Side-chain swaps in a minibinder against glutaredoxin

Target, glutaredoxin: MTHPTHPTKPTQPTQPTQPERVTLYSKPGCHLCDDARAVVASVCADLDVGWSEVDIQGDEALYPRFWEQIPVTFVDGRQHDFWRVDADRLRAALTAG

Starting minibinder: GPKAKVIAIADLFLKKAKTLLKQAPDRIPELREAVLEHVEYIVYDKAAELGVPKKEAEEIVEEHKEKAEEVVEEAKKEAAASGAPPSPGG

Predicted structure:
Amino acid sequence: MTHPTHPTKPTQPTQPTQPERVTLYSKPGCHLCDDARAVVASVCADLDVGWSEVDIQGDEALYPRFWEQIPVTFVDGRQHDFWRVDADRLRAALTAG
Amino acid sequence: GPKAKVIAIADLFLKKAKTLLKQAPDRIPELREAVLEHVEYIVYDKAAELGVPKKEAEEIVEEHKEKAEEVVEEAKKEAAASGAPPSPGG
Repeated sequence: MTHPTHPTKPTQPTQPTQPERVTLYSKPGCHLCDDARAVVASVCADLDVGWSEVDIQGDEALYPRFWEQIPVTFVDGRQHDFWRVDADRLRAALTAG
Repeated sequence: GPKAKVIAIADLFLKKAKTLLKQAPDRIPELREAVLEHVEYIVYDKAAELGVPKKEAEEIVEEHKEKAEEVVEEAKKEAAASGAPPSPGG
């Protein structure tokens, strides 16, 4: 119990107190998806909101639904934005309701 | 063939993209480069899936980036001519 802690990474933020309210649908190799992930992670961390990412590749239900629109963000079960997510718009959606 | 299928999906994407842009005209300046990047992604992704050689995929990308520019301009003109309302929430 007394060995030194190795903080090679900064202390992680505490786990969010709110459930996963944001879902990011994405696919590997998608640069727009990488950009959207960064925005979602940042806004959700600021607001202490949980989020998750779902890979649509190989999913017979999700792929035909979202392939042309990825990355797609959902907030509270409702489709929010496609292709790009704006931090201010996402923050507004999470605080308005 | 495989090359034709890649072209077809890229064409379909651009048709859908034009519709999406016209429904959100206030986002068109923000989304212009995203359309170009996404059509490139779709072509390479589908070409890899269907085994289309990289060189042929590059040709399709170049052609469809030109088409994407035209689609963006058409969406801008059509939205301006119709006085399309701004997108909800934005």

All structures and changes in binding described here are computed predictions rather than laboratory measurements.

1. With A17I and L31N, predicted affinity is lower than for the starting design, which remains the current lead. Binder Ala17, in helix 1, rests against target Trp83, whereas Ile17 makes no lasting contact. Binder Leu31, in helix 2, spans target Phe82, Trp83 and Arg84, but Asn31 keeps only Trp83. A polar amide probably suits this aromatic patch poorly, though either swap could be responsible.

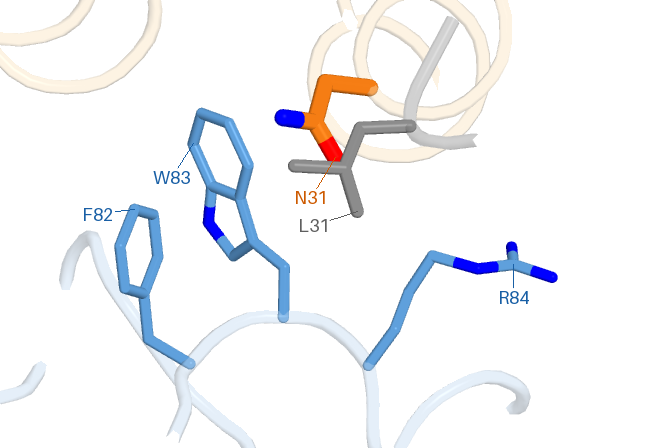
L31N beside target Phe82, Trp83 and Arg84, with the old side chain in gray, the new one in orange and target residues in blue. Dashes in these pictures mark polar contacts in a single prediction; a bond that most other predictions lack is treated as absent in the text.

2. Pairing L20V with I42F decreases predicted affinity. Binder Leu20, in helix 1, reaches target Gln69, Phe82 and Trp83, and the shorter valine loses Gln69. In helix 2, binder Phe42 keeps the isoleucine's contact with target Trp67 and adds Glu68. The loss may reflect reduced reach at position 20, extra bulk at 42, or both.

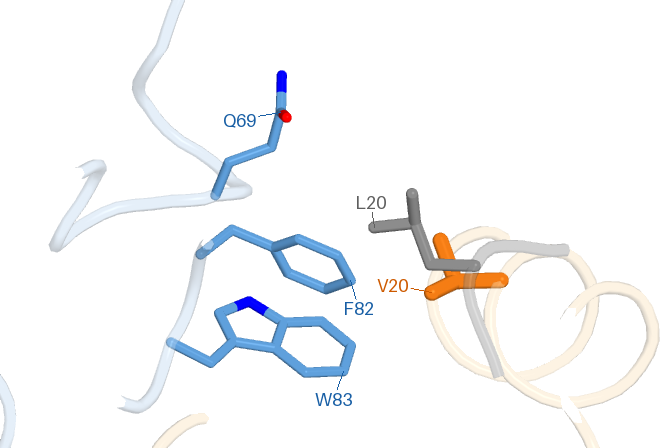
L20V with target Gln69, Phe82 and Trp83.

3. L20V together with I42V is predicted to diminish binding. Binder Val20 again misses target Gln69, while Val42 only grazes target Trp67, which also loses its contact with binder Lys16. Similar results with a larger and a smaller residue at position 42 cast suspicion on the shared L20V, without isolating it.

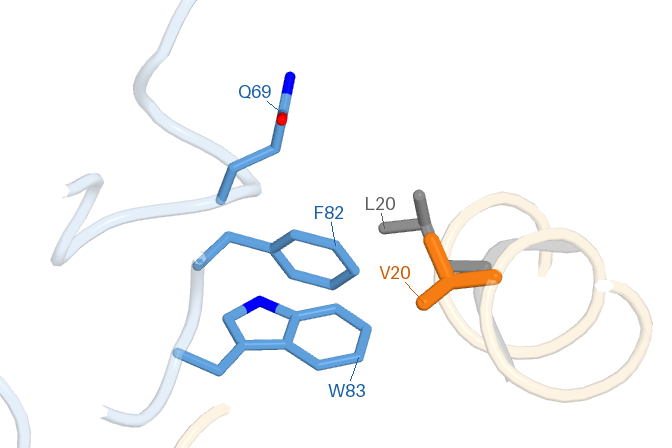
L20V in this candidate, next to target Gln69, Phe82 and Trp83.

4. For the candidate carrying L21Y and D45Y, predicted affinity is much lower. In the current lead, binder Leu21 in helix 1 touches target Trp83, and binder Asp45 in helix 2 forms a salt bridge with target Lys27. Tyrosine adds bulk at both sites and cannot supply that negative charge. The candidate cannot be placed reliably on the target, so these explanations are tentative.

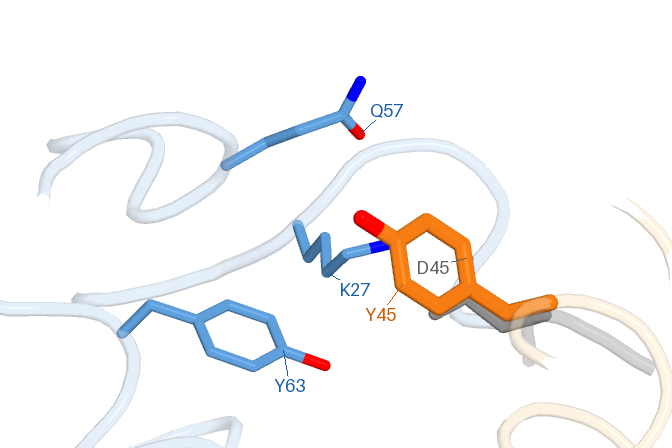
D45Y, with the candidate laid onto the current lead's pose, near target Lys27, Gln57 and Tyr63.

5. Predicted affinity decreases when L20I and I42Y are combined. Binder Ile20 retains target Phe82 but gives up Gln69 and Trp83, and binder Lys16 leaves target Trp67. Binder Tyr42 lies against target Trp67 and Glu68 and gains hydrogen bonds to their backbone, with no net benefit. Like valine, isoleucine branches close to the main chain, which suggests that leucine's shape matters at position 20.

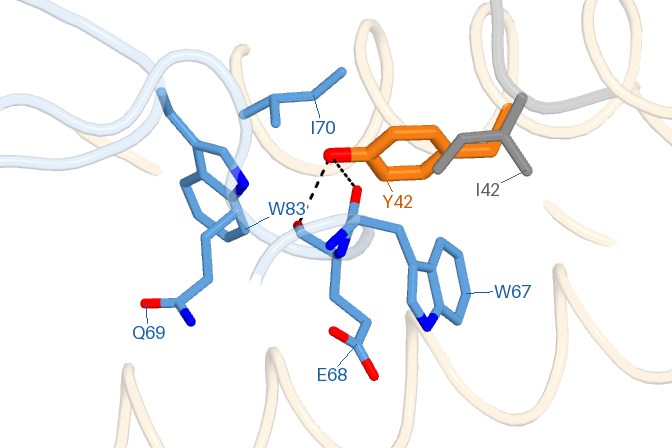
I42Y among target Trp67, Glu68, Gln69, Ile70 and Trp83.

6. F13N and Y41G sharply decrease predicted affinity. Binder Phe13, in helix 1, contacts target Trp67, Glu68 and Trp83, whereas Asn13 meets only Glu68. Binder Tyr41, in helix 2, hydrogen-bonds to target Lys27 and covers Gly29, Cys30 and Ile70; glycine keeps none of this. The binder shifts and sheds further contacts with both tryptophans. Removing two rings probably strips away nonpolar surface, and glycine may also weaken the helix.

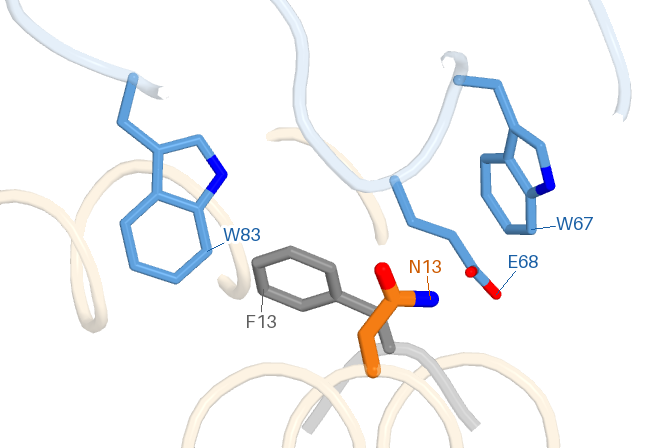
F13N facing target Trp67, Glu68 and Trp83.

7. V35L with E37D leaves predicted affinity essentially unchanged, and the candidate is not adopted. In helix 2, binder Leu35 touches target Trp83 as valine does. Binder Asp37 preserves the glutamate's salt bridge with target Arg84 but loses target Leu32, and binder His38 no longer leans on target Ile70. Both conservative swaps appear tolerated, although opposing effects could cancel.

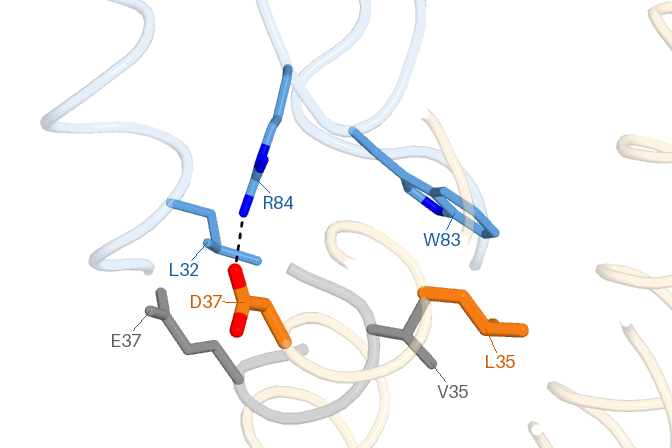
E37D and V35L with target Leu32, Trp83 and Arg84.

8. Combining V35L with Y41F increases predicted affinity, and both swaps enter the current lead. Binder Leu35 stays against target Trp83. Binder Phe41 trades the tyrosine's hydrogen bond to target Lys27 for a packing contact, keeping Gly29 and Cys30 but not Ile70. Binder Arg27 also settles against target Asp81. The tyrosine hydroxyl thus seems dispensable, but the gain cannot be assigned to either swap alone.

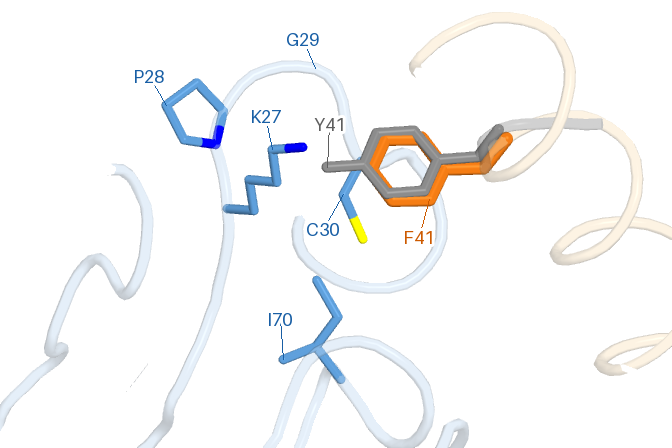
Y41F beside target Lys27, Pro28, Gly29, Cys30 and Ile70.

9. A24G and F41V, made on this new lead, are predicted to diminish binding. Binder Ala24, in the loop between helices 1 and 2, touches target Phe82, and glycine does not. Binder Val41 merely brushes target His31, abandoning the ring's contacts with Lys27, Gly29 and Cys30. Binder Arg27 also loses its packing with target Asp81 and its hydrogen bond to the backbone of target Arg84. Both replacements may be too small for their sites.

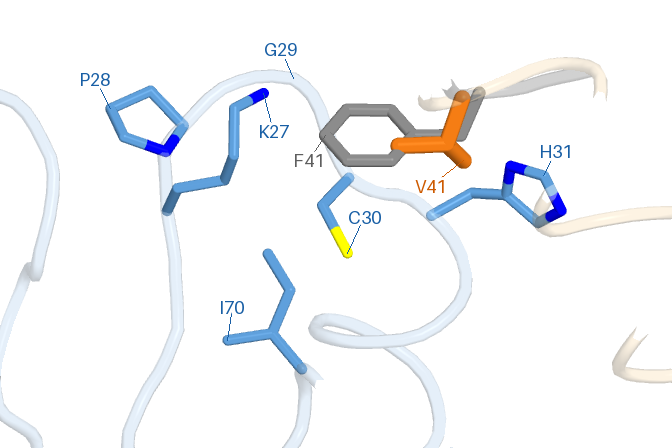
F41V with target Lys27 through His31 and Ile70.

10. With R27K and F41H, predicted affinity is lower. Binder Arg27, in helix 2, forms a salt bridge with target Asp81 and hydrogen-bonds to the backbone of Phe82 and Arg84. Lysine keeps the bridge and stays near the like-charged target Arg89, but loses those hydrogen bonds, plausibly because it lacks arginine's broad guanidinium group. Binder His41, smaller and more polar than phenylalanine, makes only a glancing contact with target Gly29.

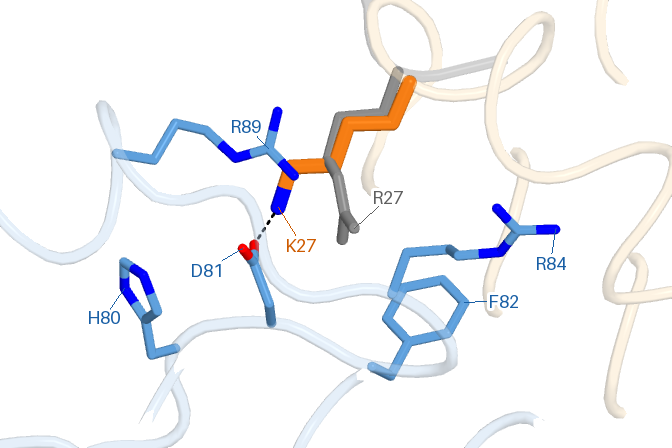
R27K among target Asp81, Phe82, Arg84 and Arg89.

11. F13A plus R27N is predicted to diminish binding greatly. Binder Ala13 keeps target Trp67 but no longer reaches Glu68 or Trp83. Binder Asn27 loses the arginine's salt bridge and backbone hydrogen bonds, and just skims target Arg89. Binder His38 also exchanges target Leu32 and Ile70 for Glu68, suggesting that the disruption spreads beyond the two shortened side chains.

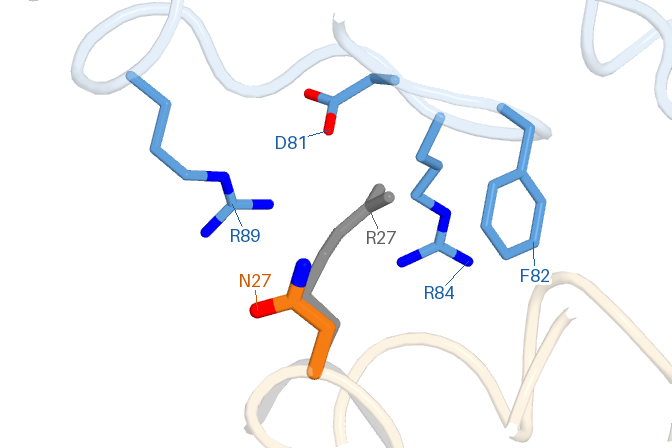
R27N with target Asp81, Phe82, Arg84 and Arg89.

12. R27K and A34Q give a much lower predicted affinity. Here binder Lys27 loses even the salt bridge to target Asp81 while remaining near the positive Arg89. Binder Ala34, in helix 2, sits against target Leu32 and Arg84; glutamine exchanges Leu32 for Trp83, which loses its contact with binder Leu21. The drop exceeds that of candidate 10, which shares R27K, hinting that position 34 has little spare room.

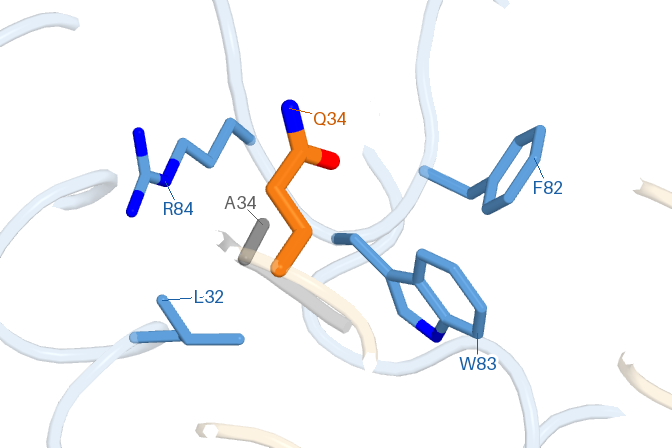
A34Q next to target Leu32, Phe82, Trp83 and Arg84.

13. H38R and L50V are predicted to boost binding, and both join V35L and Y41F in the current lead. Binder Arg38, in helix 2, keeps the histidine's contacts with target Leu32, Ile70 and Trp83 and its hydrogen bond to the Ile70 backbone, and adds one to the Trp67 backbone. Binder position 50 has no persistent target contact before or after. The longer hydrogen-bond donor at 38 is a plausible explanation, although the swaps are not tested separately.

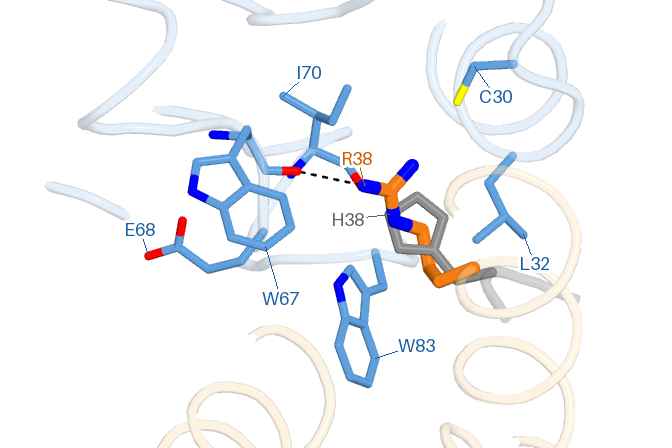
H38R among target Leu32, Trp67, Ile70 and Trp83.

14. After L12F and L31Q, predicted affinity decreases steeply. Binder position 12, in helix 1, touches target Trp67 with either side chain, but binder Lys16 loses that contact. Binder Gln31 gains hydrogen bonds to the backbone of target Phe82 and Arg84, yet gives up the leucine's packing against Phe82, which binder Ala24 also leaves. Binder Glu30 comes near the like-charged target Asp86. The new polar bonds apparently fail to offset these changes.

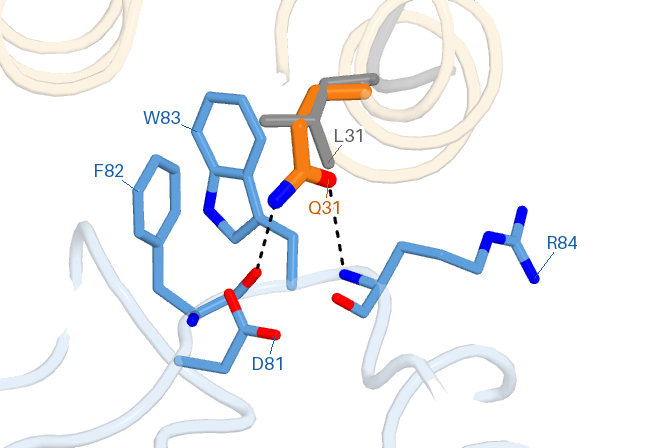
L31Q beside target Asp81, Phe82, Trp83 and Arg84.

15. The candidate with L12F and R27N has a far lower predicted affinity. Binder Asn27 retains none of the arginine's interactions with target Asp81, Phe82 and Arg84. Binder Phe12 stays on target Trp67, and binder Lys16 again loses it, so the larger ring may displace its neighbor. Each swap appears only in candidates with large losses, and their shares remain unresolved.

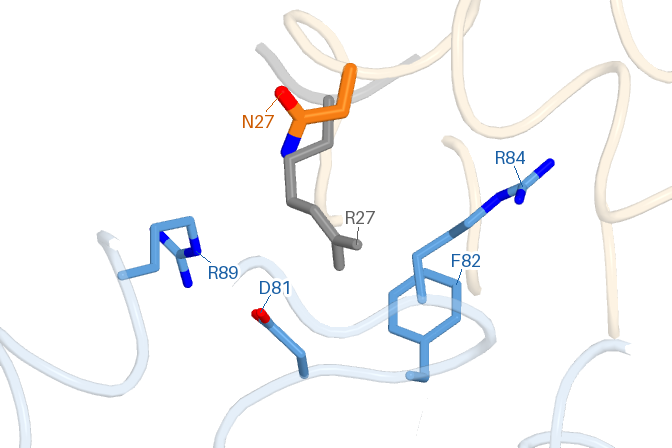
R27N in this candidate, near target Asp81, Phe82, Arg84 and Arg89.

16. A17V with L35E is predicted to diminish binding severely. Binder Ala17 and Leu35 both contact target Trp83 in the current lead, and neither replacement does. The binder adopts a different pose, in which its Val17 has no stable partner and its Glu35 forms a salt bridge with target Arg84. Charge or added branching beside the tryptophan probably disfavors the original arrangement.

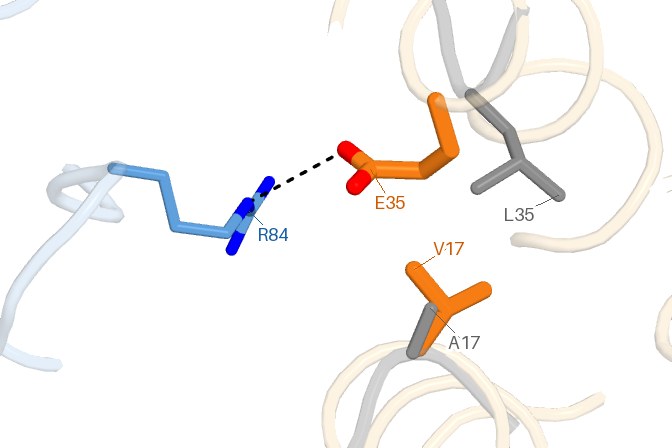
L35E and A17V with target Arg84, the old binder laid onto the new pose.

17. With E33H and R38K, predicted affinity stays about level, and the current lead is retained. Binder Glu33, in helix 2, has only a marginal contact with target Arg84, which histidine drops. Binder Lys38 loses the arginine's packing against target Ile70 but keeps Leu32, Trp83 and the hydrogen bonds to the Trp67 and Ile70 backbone. Either long, positive side chain therefore seems able to serve here.

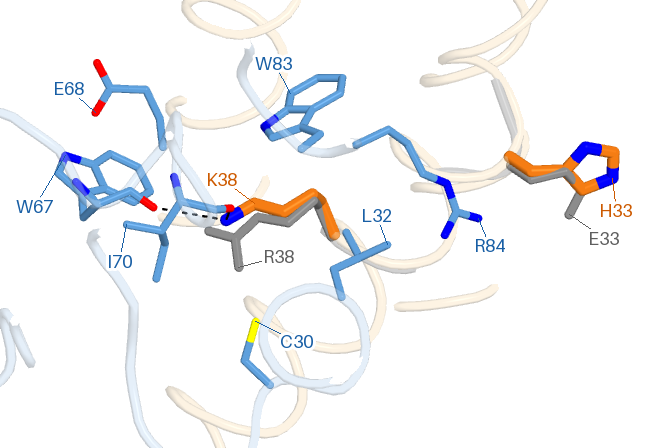
R38K and E33H with target Leu32, Trp67, Ile70, Trp83 and Arg84.

The best design overall is candidate 13, which carries V35L, H38R, Y41F and L50V. Its predicted affinity is much higher than that of the starting design, and its interface is modelled with confidence.

Final minibinder: GPKAKVIAIADLFLKKAKTLLKQAPDRIPELREALLERVEFIVYDKAAEVGVPKKEAEEIVEEHKEKAEEVVEEAKKEAAASGAPPSPGG

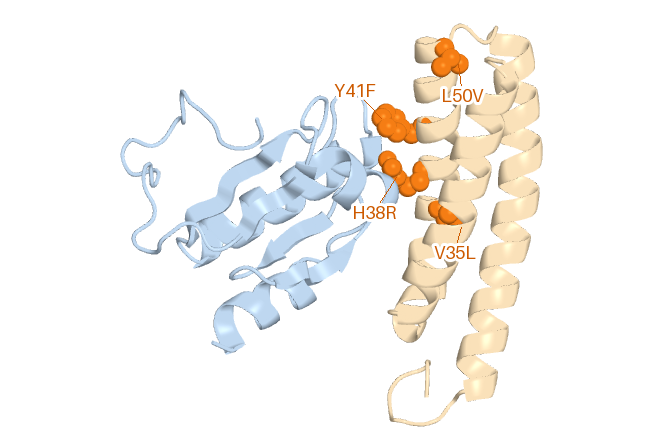
The final complex, with the target in pale blue, the binder in pale orange and side chains that differ from the start as orange spheres.

The predictions favor a closely fitted, largely nonpolar surface around target Trp67, Phe82 and Trp83. Binder Ile9, Leu12, Lys16 and Ile42 line the first tryptophan; binder Ala17, Leu20, Leu21, Leu31 and Leu35 surround the second; and the ring of binder Phe13 bridges the two. Shape appears to matter as well as hydrophobicity, with leucine favored at binder positions 20 and 31 and alanine at 17, 24 and 34. Binder position 41 is best served by a ring such as phenylalanine's, lying against the target loop from Lys27 to Cys30.

Around this core, the predictions favor arginine at binder position 27, where it engages target Asp81 and nearby backbone, and arginine or lysine at 38, reaching the backbone of target Trp67 and Ile70. Acidic residues at binder positions 37 and 45 pair with target Arg84 and Lys27, respectively.

Because the swaps come in pairs, the preference at any one position is an inference. On that basis, the predictions argue against shrinking binder positions 13, 27 or 41, enlarging 12, 17, 21 or 34, and placing polar or charged groups at 31 or 35. A new hydrogen bond or salt bridge is not expected to help when it comes at the cost of packing against the target's aromatic residues.